Designing a nanobody against Mytilus POP5

The target is ribonuclease P/MRP protein subunit POP5 from Mytilus: MVRFKNRYLVCEVVTESRKPEFTQMDFLHCLKDAVSKYHGDYGTGSIMTSLFVKYFNQETGIIIVRVKRGCHLMIQSTLTFMTKVKDCEVMLHTIHIGGTLKSCQKFLIRYHQKQLAISLKQCKTKEEKTVVGKAVKRSDAIVKASNLKKLELNILSDVTWHEYEIQRY

The starting nanobody, numbered sequentially along its chain, is: QVQLQESGGGLVQPGGSLRLSCAASGDISSIYLLGWYRQSPGKQRELVATIDSSGYIWHVYSVKGRFTISRENAKNAWYLQMNSLKPEDTGVYYCHAQHYDYDESWGQGTQVTVSS

The two are predicted to dock like this:
Amino acid sequence: MVRFKNRYLVCEVVTESRKPEFTQMDFLHCLKDAVSKYHGDYGTGSIMTSLFVKYFNQETGIIIVRVKRGCHLMIQSTLTFMTKVKDCEVMLHTIHIGGTLKSCQKFLIRYHQKQLAISLKQCKTKEEKTVVGKAVKRSDAIVKASNLKKLELNILSDVTWHEYEIQRY
Amino acid sequence: QVQLQESGGGLVQPGGSLRLSCAASGDISSIYLLGWYRQSPGKQRELVATIDSSGYIWHVYSVKGRFTISRENAKNAWYLQMNSLKPEDTGVYYCHAQHYDYDESWGQGTQVTVSS
Repeated sequence: MVRFKNRYLVCEVVTESRKPEFTQMDFLHCLKDAVSKYHGDYGTGSIMTSLFVKYFNQETGIIIVRVKRGCHLMIQSTLTFMTKVKDCEVMLHTIHIGGTLKSCQKFLIRYHQKQLAISLKQCKTKEEKTVVGKAVKRSDAIVKASNLKKLELNILSDVTWHEYEIQRY
Repeated sequence: QVQLQESGGGLVQPGGSLRLSCAASGDISSIYLLGWYRQSPGKQRELVATIDSSGYIWHVYSVKGRFTISRENAKNAWYLQMNSLKPEDTGVYYCHAQHYDYDESWGQGTQVTVSS
């Protein structure tokens, strides 16, 4: 196994509302604040330059957080203690830890396929099965459309760059 | 590609103030985190303060309430206002820019000496 200097935490956000109403940067800042709260300023200093939100899909509630190897367990524990992001109550679960974004993408495709199978078994009507099936297929298409080429470009450039450009106008 | 230049260091008495400045030249579009580090004699370089593209600020515990990082986007500059200086703050201060791909840019350093 190749040793990578980064770890990527795939996190699922569960909210009371239909979907999270915070941005990728809102989440990053709340996470940094939570690290400071639970692990102190020295813990925060250890991750300040490596901690980054690489992906956030508000429709699926999937977040990918990058951090240097050796700090990822601290981030995982911090995520479990977080209960709020801005005004949104959340429950955060790390569902995968990978060494590369490709590993995370492969995991997410399998994860959504499993969720489809579970959701279809729980559906009582044909209409419910159709709605759930469309939602899961749309989520898979979003993950696949964020494939290696686009996902790598967006993560290297991130959503923050676009928000920065918009805010200047 | 990005070059950083510090200024504002010097000798000051305990309780005094200094303002460090960092000016960036070149293409700064990939920079997402701006900061200041310091290195005291015989110690490792430590992160002192950061400010990101959205204005989120962090300071190490030992300087909270005394130091303030700020940025001026129009000038491609950021600053460290250092108040209530202590002898423990003595060291070489480096401005730092973190790029998205783990690339980083460093200044040459400016000496800050706090002594009576």

Every structure and binding outcome here is a computational prediction, and none comes from an assay.

What does Y102T do to the starting nanobody? Y102, in CDR3, hydrogen-bonds to target N6 and lies against N6, S50 and R66.

Prediction: The edit is predicted to be advantageous, and this variant becomes the parent sequence for the next step. T102 keeps only the contact with R66. The nanobody shifts: its H96 meets target T49 and its Y100 backbone hydrogen-bonds to R66, while its L33 leaves target M48. A smaller side chain may let the loop settle more comfortably.

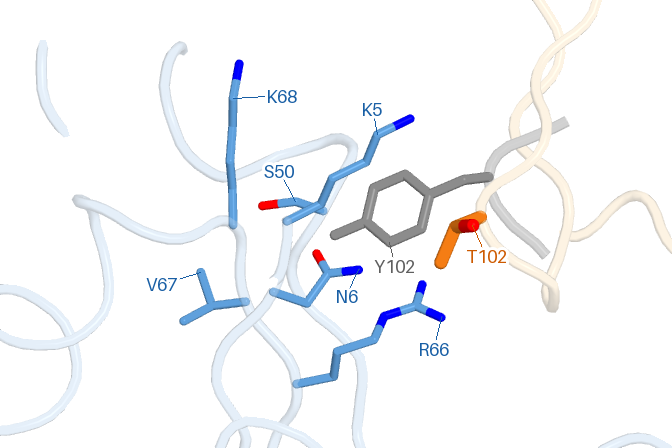
Y102T near target N6, S50 and R66, with the old side chain gray, the new one orange and target residues blue. Each close-up shows one of several predicted models, with close polar atoms joined by dashes; some don't hold up in repeat predictions, and the text doesn't count them.

What about Y32W together with T50Y? Y32 in CDR1 rests on target F52, and T50 in CDR2 rests on target M48.

Prediction: The pair is predicted to be severely damaging, so the parent sequence stays. No reliable binding pose emerges. Both edits add bulk where the proteins already meet, so crowding is plausible, though either could be responsible.

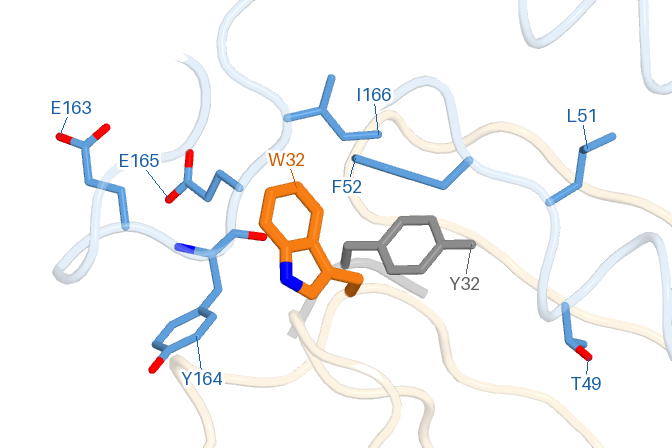
Y32W with target T49, L51, F52 and E163 to I166.

How do S54P and Y100D fare? S54 in CDR2 hydrogen-bonds to target H29. Y100 in CDR3 lies on target F52, and its backbone bonds to R66.

Prediction: This step is predicted to be highly damaging and is not kept. P54 touches target M25, while D100 has no lasting contact. In the shifted pose, binder Q98 leaves target T49, although binder D101 gains a salt bridge to target K54 and a backbone bond to R66. A short, charged aspartate is probably a poor partner for the F52 ring, and proline may also strain CDR2.

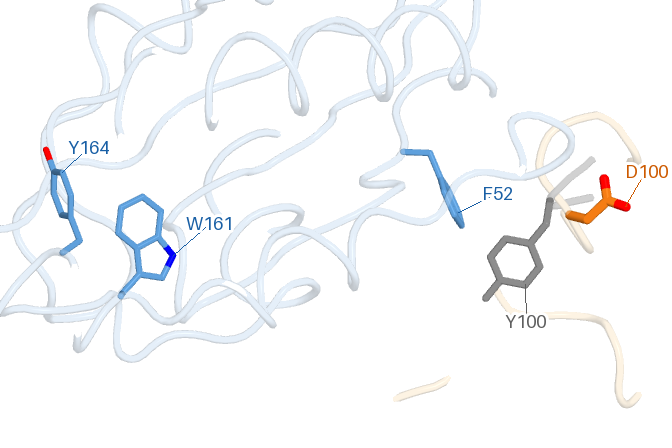
Y100D near target F52, W161 and Y164.

What happens with Q98A alone? Q98 in CDR3 sits against target T49.

Prediction: The edit is predicted to be tolerated, with essentially no change, and the parent sequence keeps Q98. Alanine only grazes T49, and a shift brings binder L33 back onto target M48. The glutamine side chain seems dispensable.

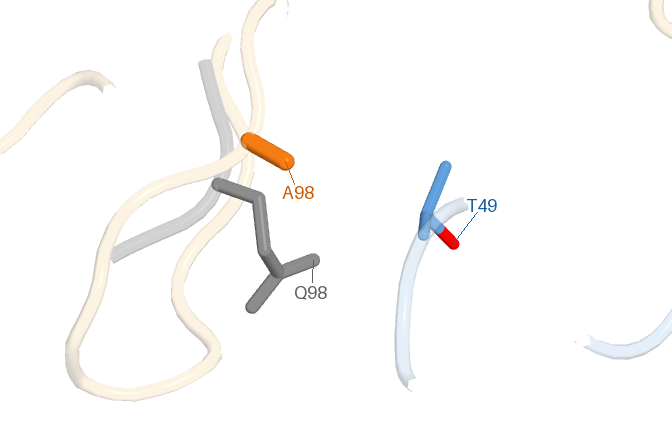
Q98A beside target T49.

And S30T with Y56W? S30 in CDR1 has no lasting target contact. Y56 in CDR2 lies across target H29, K32 and D33 and hydrogen-bonds to D33.

Prediction: A strongly damaging effect is predicted, and both edits are dropped. T30 still makes no lasting contact. W56 touches H29, K32 and M48 but loses D33. As the pose moves, binder L33 gains M48, but binder H96 leaves T49 and Y100 loses both F52 and R66. The larger ring may displace the nanobody, although S30T could contribute.

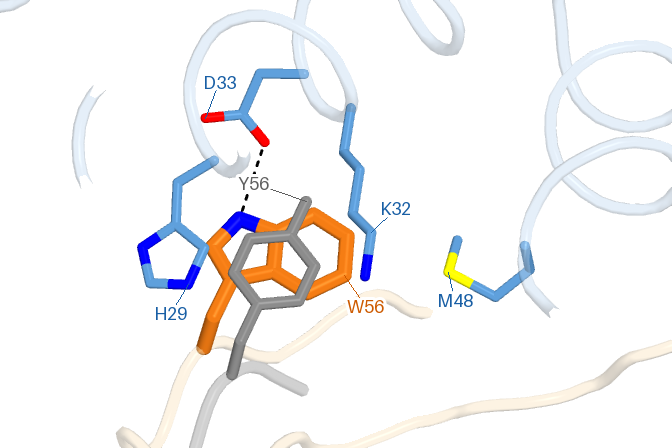
Y56W among target H29, K32, D33 and M48.

What follows from S54G and Y100K? S54 hydrogen-bonds to target H29, while Y100 covers target F52 and bonds to R66 through its backbone.

Prediction: Together they are predicted to be advantageous, and both enter the parent sequence. G54 only brushes target M25 and H29, and K100 stays on F52. The pose shifts and salt bridges form, from binder D52 to target K32 and from framework K64 to target D41. Binder L47 leaves M48, H96 loses its firm contact with T49, and the Y61 backbone no longer bonds to D41. Glycine may give CDR2 room to adjust, and lysine's long hydrocarbon stem can lie on an aromatic ring, but their separate effects are unknown.

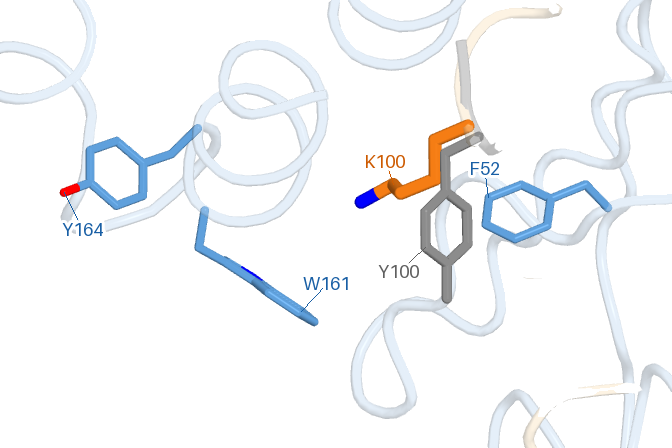
Y100K near target F52, W161 and Y164.

What is the effect of D52A with Y56F? In CDR2, D52 hydrogen-bonds to target H29 and pairs with target K32. Y56 rests on H29, K32 and D33, bonding to D33.

Prediction: The combination is predicted to be very damaging, and the parent sequence stands. The variant has no dependable pose. Losing the carboxylate and the hydroxyl together probably strips CDR2 of its polar hold on this target helix.

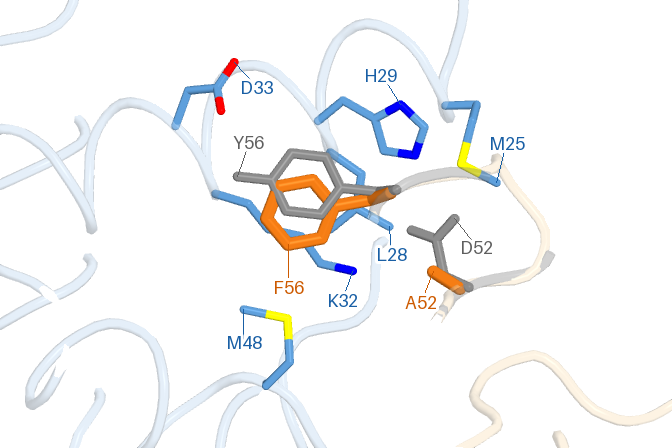
Y56F and D52A, laid onto the earlier design's pose, near target H29, K32 and D33.

How does G54S combine with Q98E? G54 lightly touches target M25 and H29, and Q98 lightly touches target T49.

Prediction: These edits are predicted to be severely damaging and are left behind. No trustworthy pose is found. Serine occupied position 54 in earlier parent sequences that did have a pose, which casts suspicion on the new charge at 98 without proving it the cause.

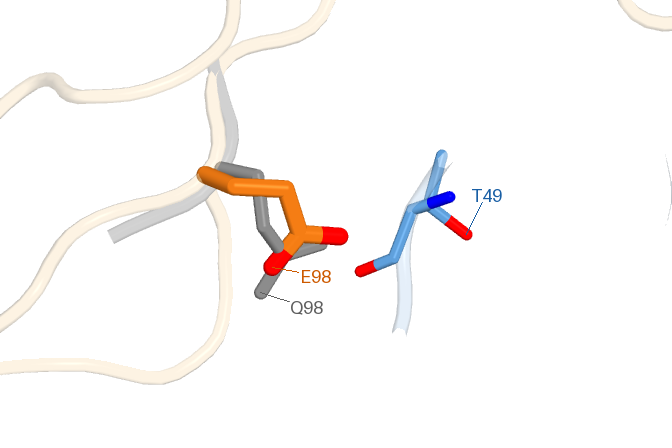
Q98E, laid onto the earlier design's pose, beside target T49.

What if Q98E comes with W58F? W58 in CDR2 lies on target T44, G45 and M48, while Q98 just reaches T49.

Prediction: The step is predicted to be strongly damaging, so neither edit is retained. The pose shifts, and F58 keeps G45 and M48 but loses T44. E98 forms a salt bridge with target R66. The smaller ring may cover the helix too poorly, or the new charge pair may draw the nanobody out of place.

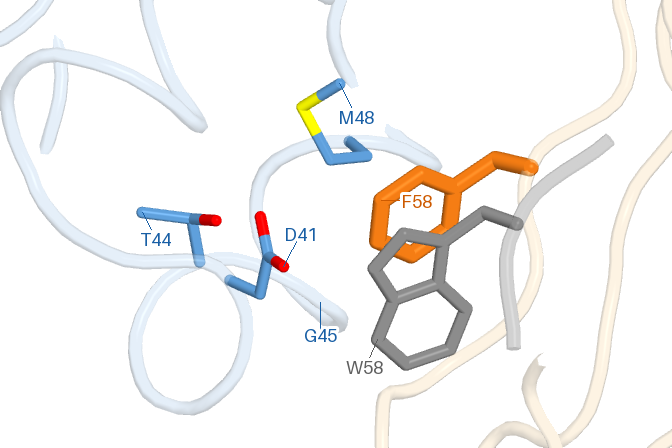
W58F with target D41, T44, G45 and M48.

What do Y56F and T102V do together? Y56 spans target H29, K32 and D33 and bonds to D33. T102 now only skims target N6 and R66.

Prediction: They are predicted to be damaging, and the parent sequence is unchanged. F56 touches the same residues but cannot hydrogen-bond to D33, and V102 skims only R66. The missing tyrosine hydroxyl is the likelier cause, though this step does not isolate it.

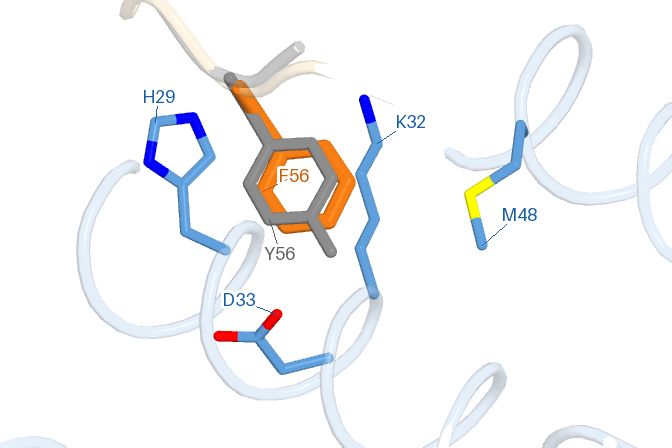
Y56F among target H29, K32, D33 and M48.

How about W58Y with Q98E? The parent sequence has W58 on target T44, G45 and M48, and Q98 in slight contact with T49.

Prediction: The result is predicted to be highly damaging and is discarded. In a shifted pose, Y58 lies on G45 and M48 and hydrogen-bonds to T44 and the backbone of target D41. E98 again pairs with R66. These new bonds do not explain the loss. Every variant carrying Q98E fares badly, making it the common suspect, so the cost of replacing W58 remains uncertain.

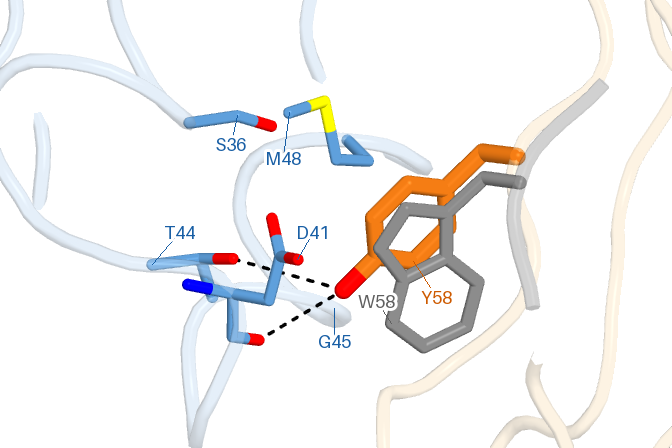
W58Y with target S36, D41, T44, G45 and M48.

What comes of H96Y with Q98A? Both H96 and Q98, in CDR3, make only glancing contact with target T49.

Prediction: The pair is predicted to be advantageous and is carried into the parent sequence. Y96 rests properly on T49, while A98 still just grazes it. The longer aromatic side chain probably fills a gap. Since Q98A alone changed little in an earlier parent sequence, H96Y is the likelier contributor, though the two may cooperate.

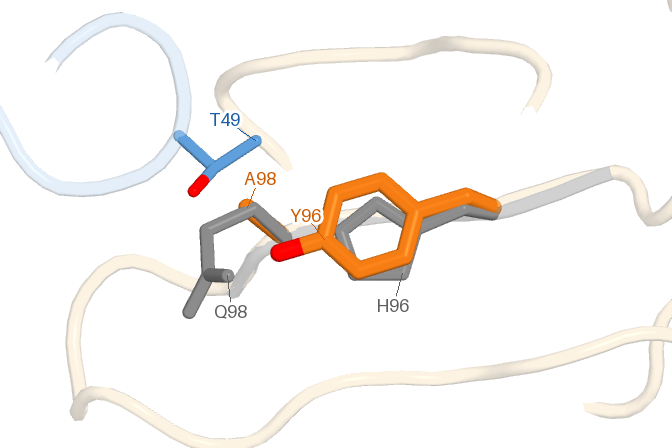
H96Y and Q98A beside target T49, with the old binder laid onto the new pose.

What about T102V and D103A, further along CDR3? T102 sits against target R66, and D103 has no lasting target contact.

Prediction: The edits are predicted to be tolerated, with no clear gain or loss, and are not adopted. V102 keeps the R66 contact, and A103 makes no lasting one. Valine resembles threonine in shape, so size may matter more than the hydroxyl at 102. This also points toward Y56F as the cause of the loss with Y56F and T102V.

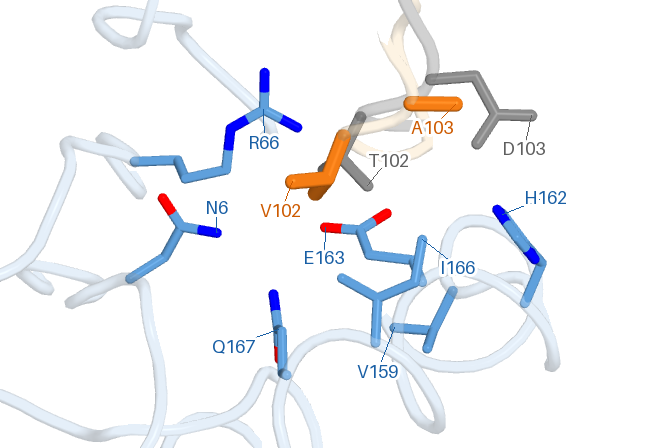
T102V and D103A near target N6, R66, H162 and E163.

What does Y56W do on its own? Y56 still lies along target H29, K32 and D33, hydrogen-bonded to D33.

Prediction: It is predicted to be damaging, and tyrosine stays. W56 keeps a hydrogen bond to D33 but packs against H29, K32 and M48, and framework L47 loses its contact with target T49. The bond alone is apparently not enough. Tyrosine seems to supply both a suitable ring size and a well-placed donor.

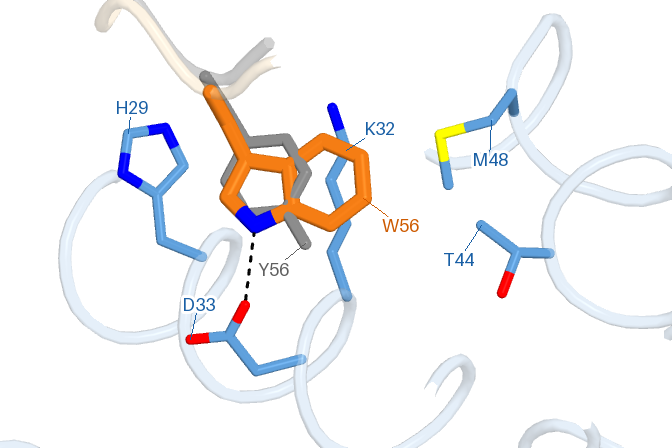
Y56W among target H29, K32, D33, T44 and M48.

How do G54A and H99L fare? G54 brushes target M25 and H29, and H99 in CDR3 brushes target R66.

Prediction: A damaging effect is predicted, and the parent sequence is kept. A54 touches target Y164, while L99 has no lasting contact. The pose shifts and binder L47 meets target G45, but binder T50 leaves M48, binder D52 loses its salt bridge to K32, and K100 leaves F52. Even a methyl group at 54 may reposition CDR2, although H99L could equally be involved.

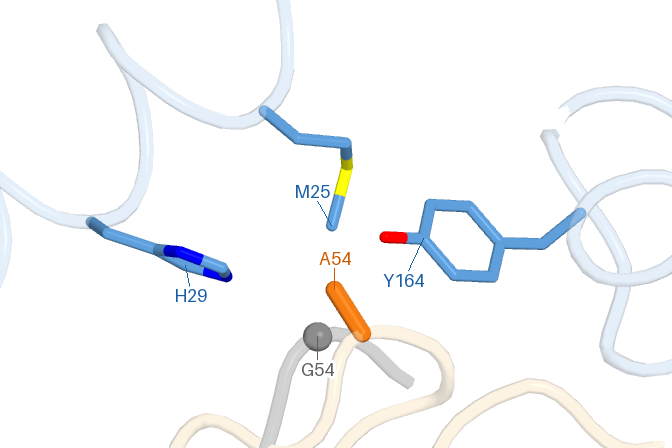
G54A near target M25, H29 and Y164.

The best design overall carries S54G, H96Y, Q98A, Y100K and Y102T. It is predicted to bind far better than the starting nanobody, with a confidently modelled interface: QVQLQESGGGLVQPGGSLRLSCAASGDISSIYLLGWYRQSPGKQRELVATIDSGGYIWHVYSVKGRFTISRENAKNAWYLQMNSLKPEDTGVYYCYAAHKDTDESWGQGTQVTVSS

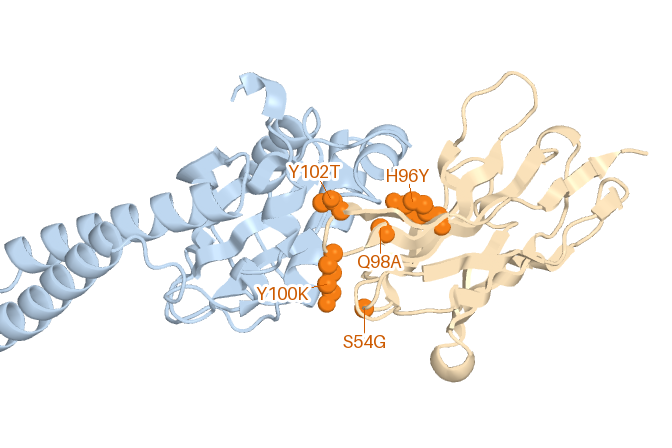
The final complex, with the target pale blue, the binder pale orange and side chains that differ from the start shown as orange spheres.

So what does POP5 want from a binder? Along the target helix bearing H29, K32 and D33, the predictions favor an aspartate at binder 52 to meet H29 and K32, and a tyrosine at 56 to lie on the helix and bond to D33. Glycine at 54 accompanies the best designs. Around target T44 to T49, they favor a broad, largely nonpolar cover: binder W58 over T44, G45 and M48, binder T50 on M48, and binder L33, L47 and Y96 on T49. Framework Y61 and K64 meet target D41, the lysine through a salt bridge.

At target F52 and R66, the predictions favor an aromatic Y32 in CDR1, which also bonds to R66 and the T49 backbone, a long side chain such as lysine at binder 100, and a compact one such as threonine at 102. Alanine suffices at 98.

They disfavor tryptophan at 56 and, on the evidence of paired edits, loss of the hydroxyl at 56, acidic residues at 98 or 100, proline or alanine at 54, added bulk at 32 and 50, and smaller rings at 58. A new salt bridge or hydrogen bond does not by itself improve predicted binding here, and appears in several of the poorest variants.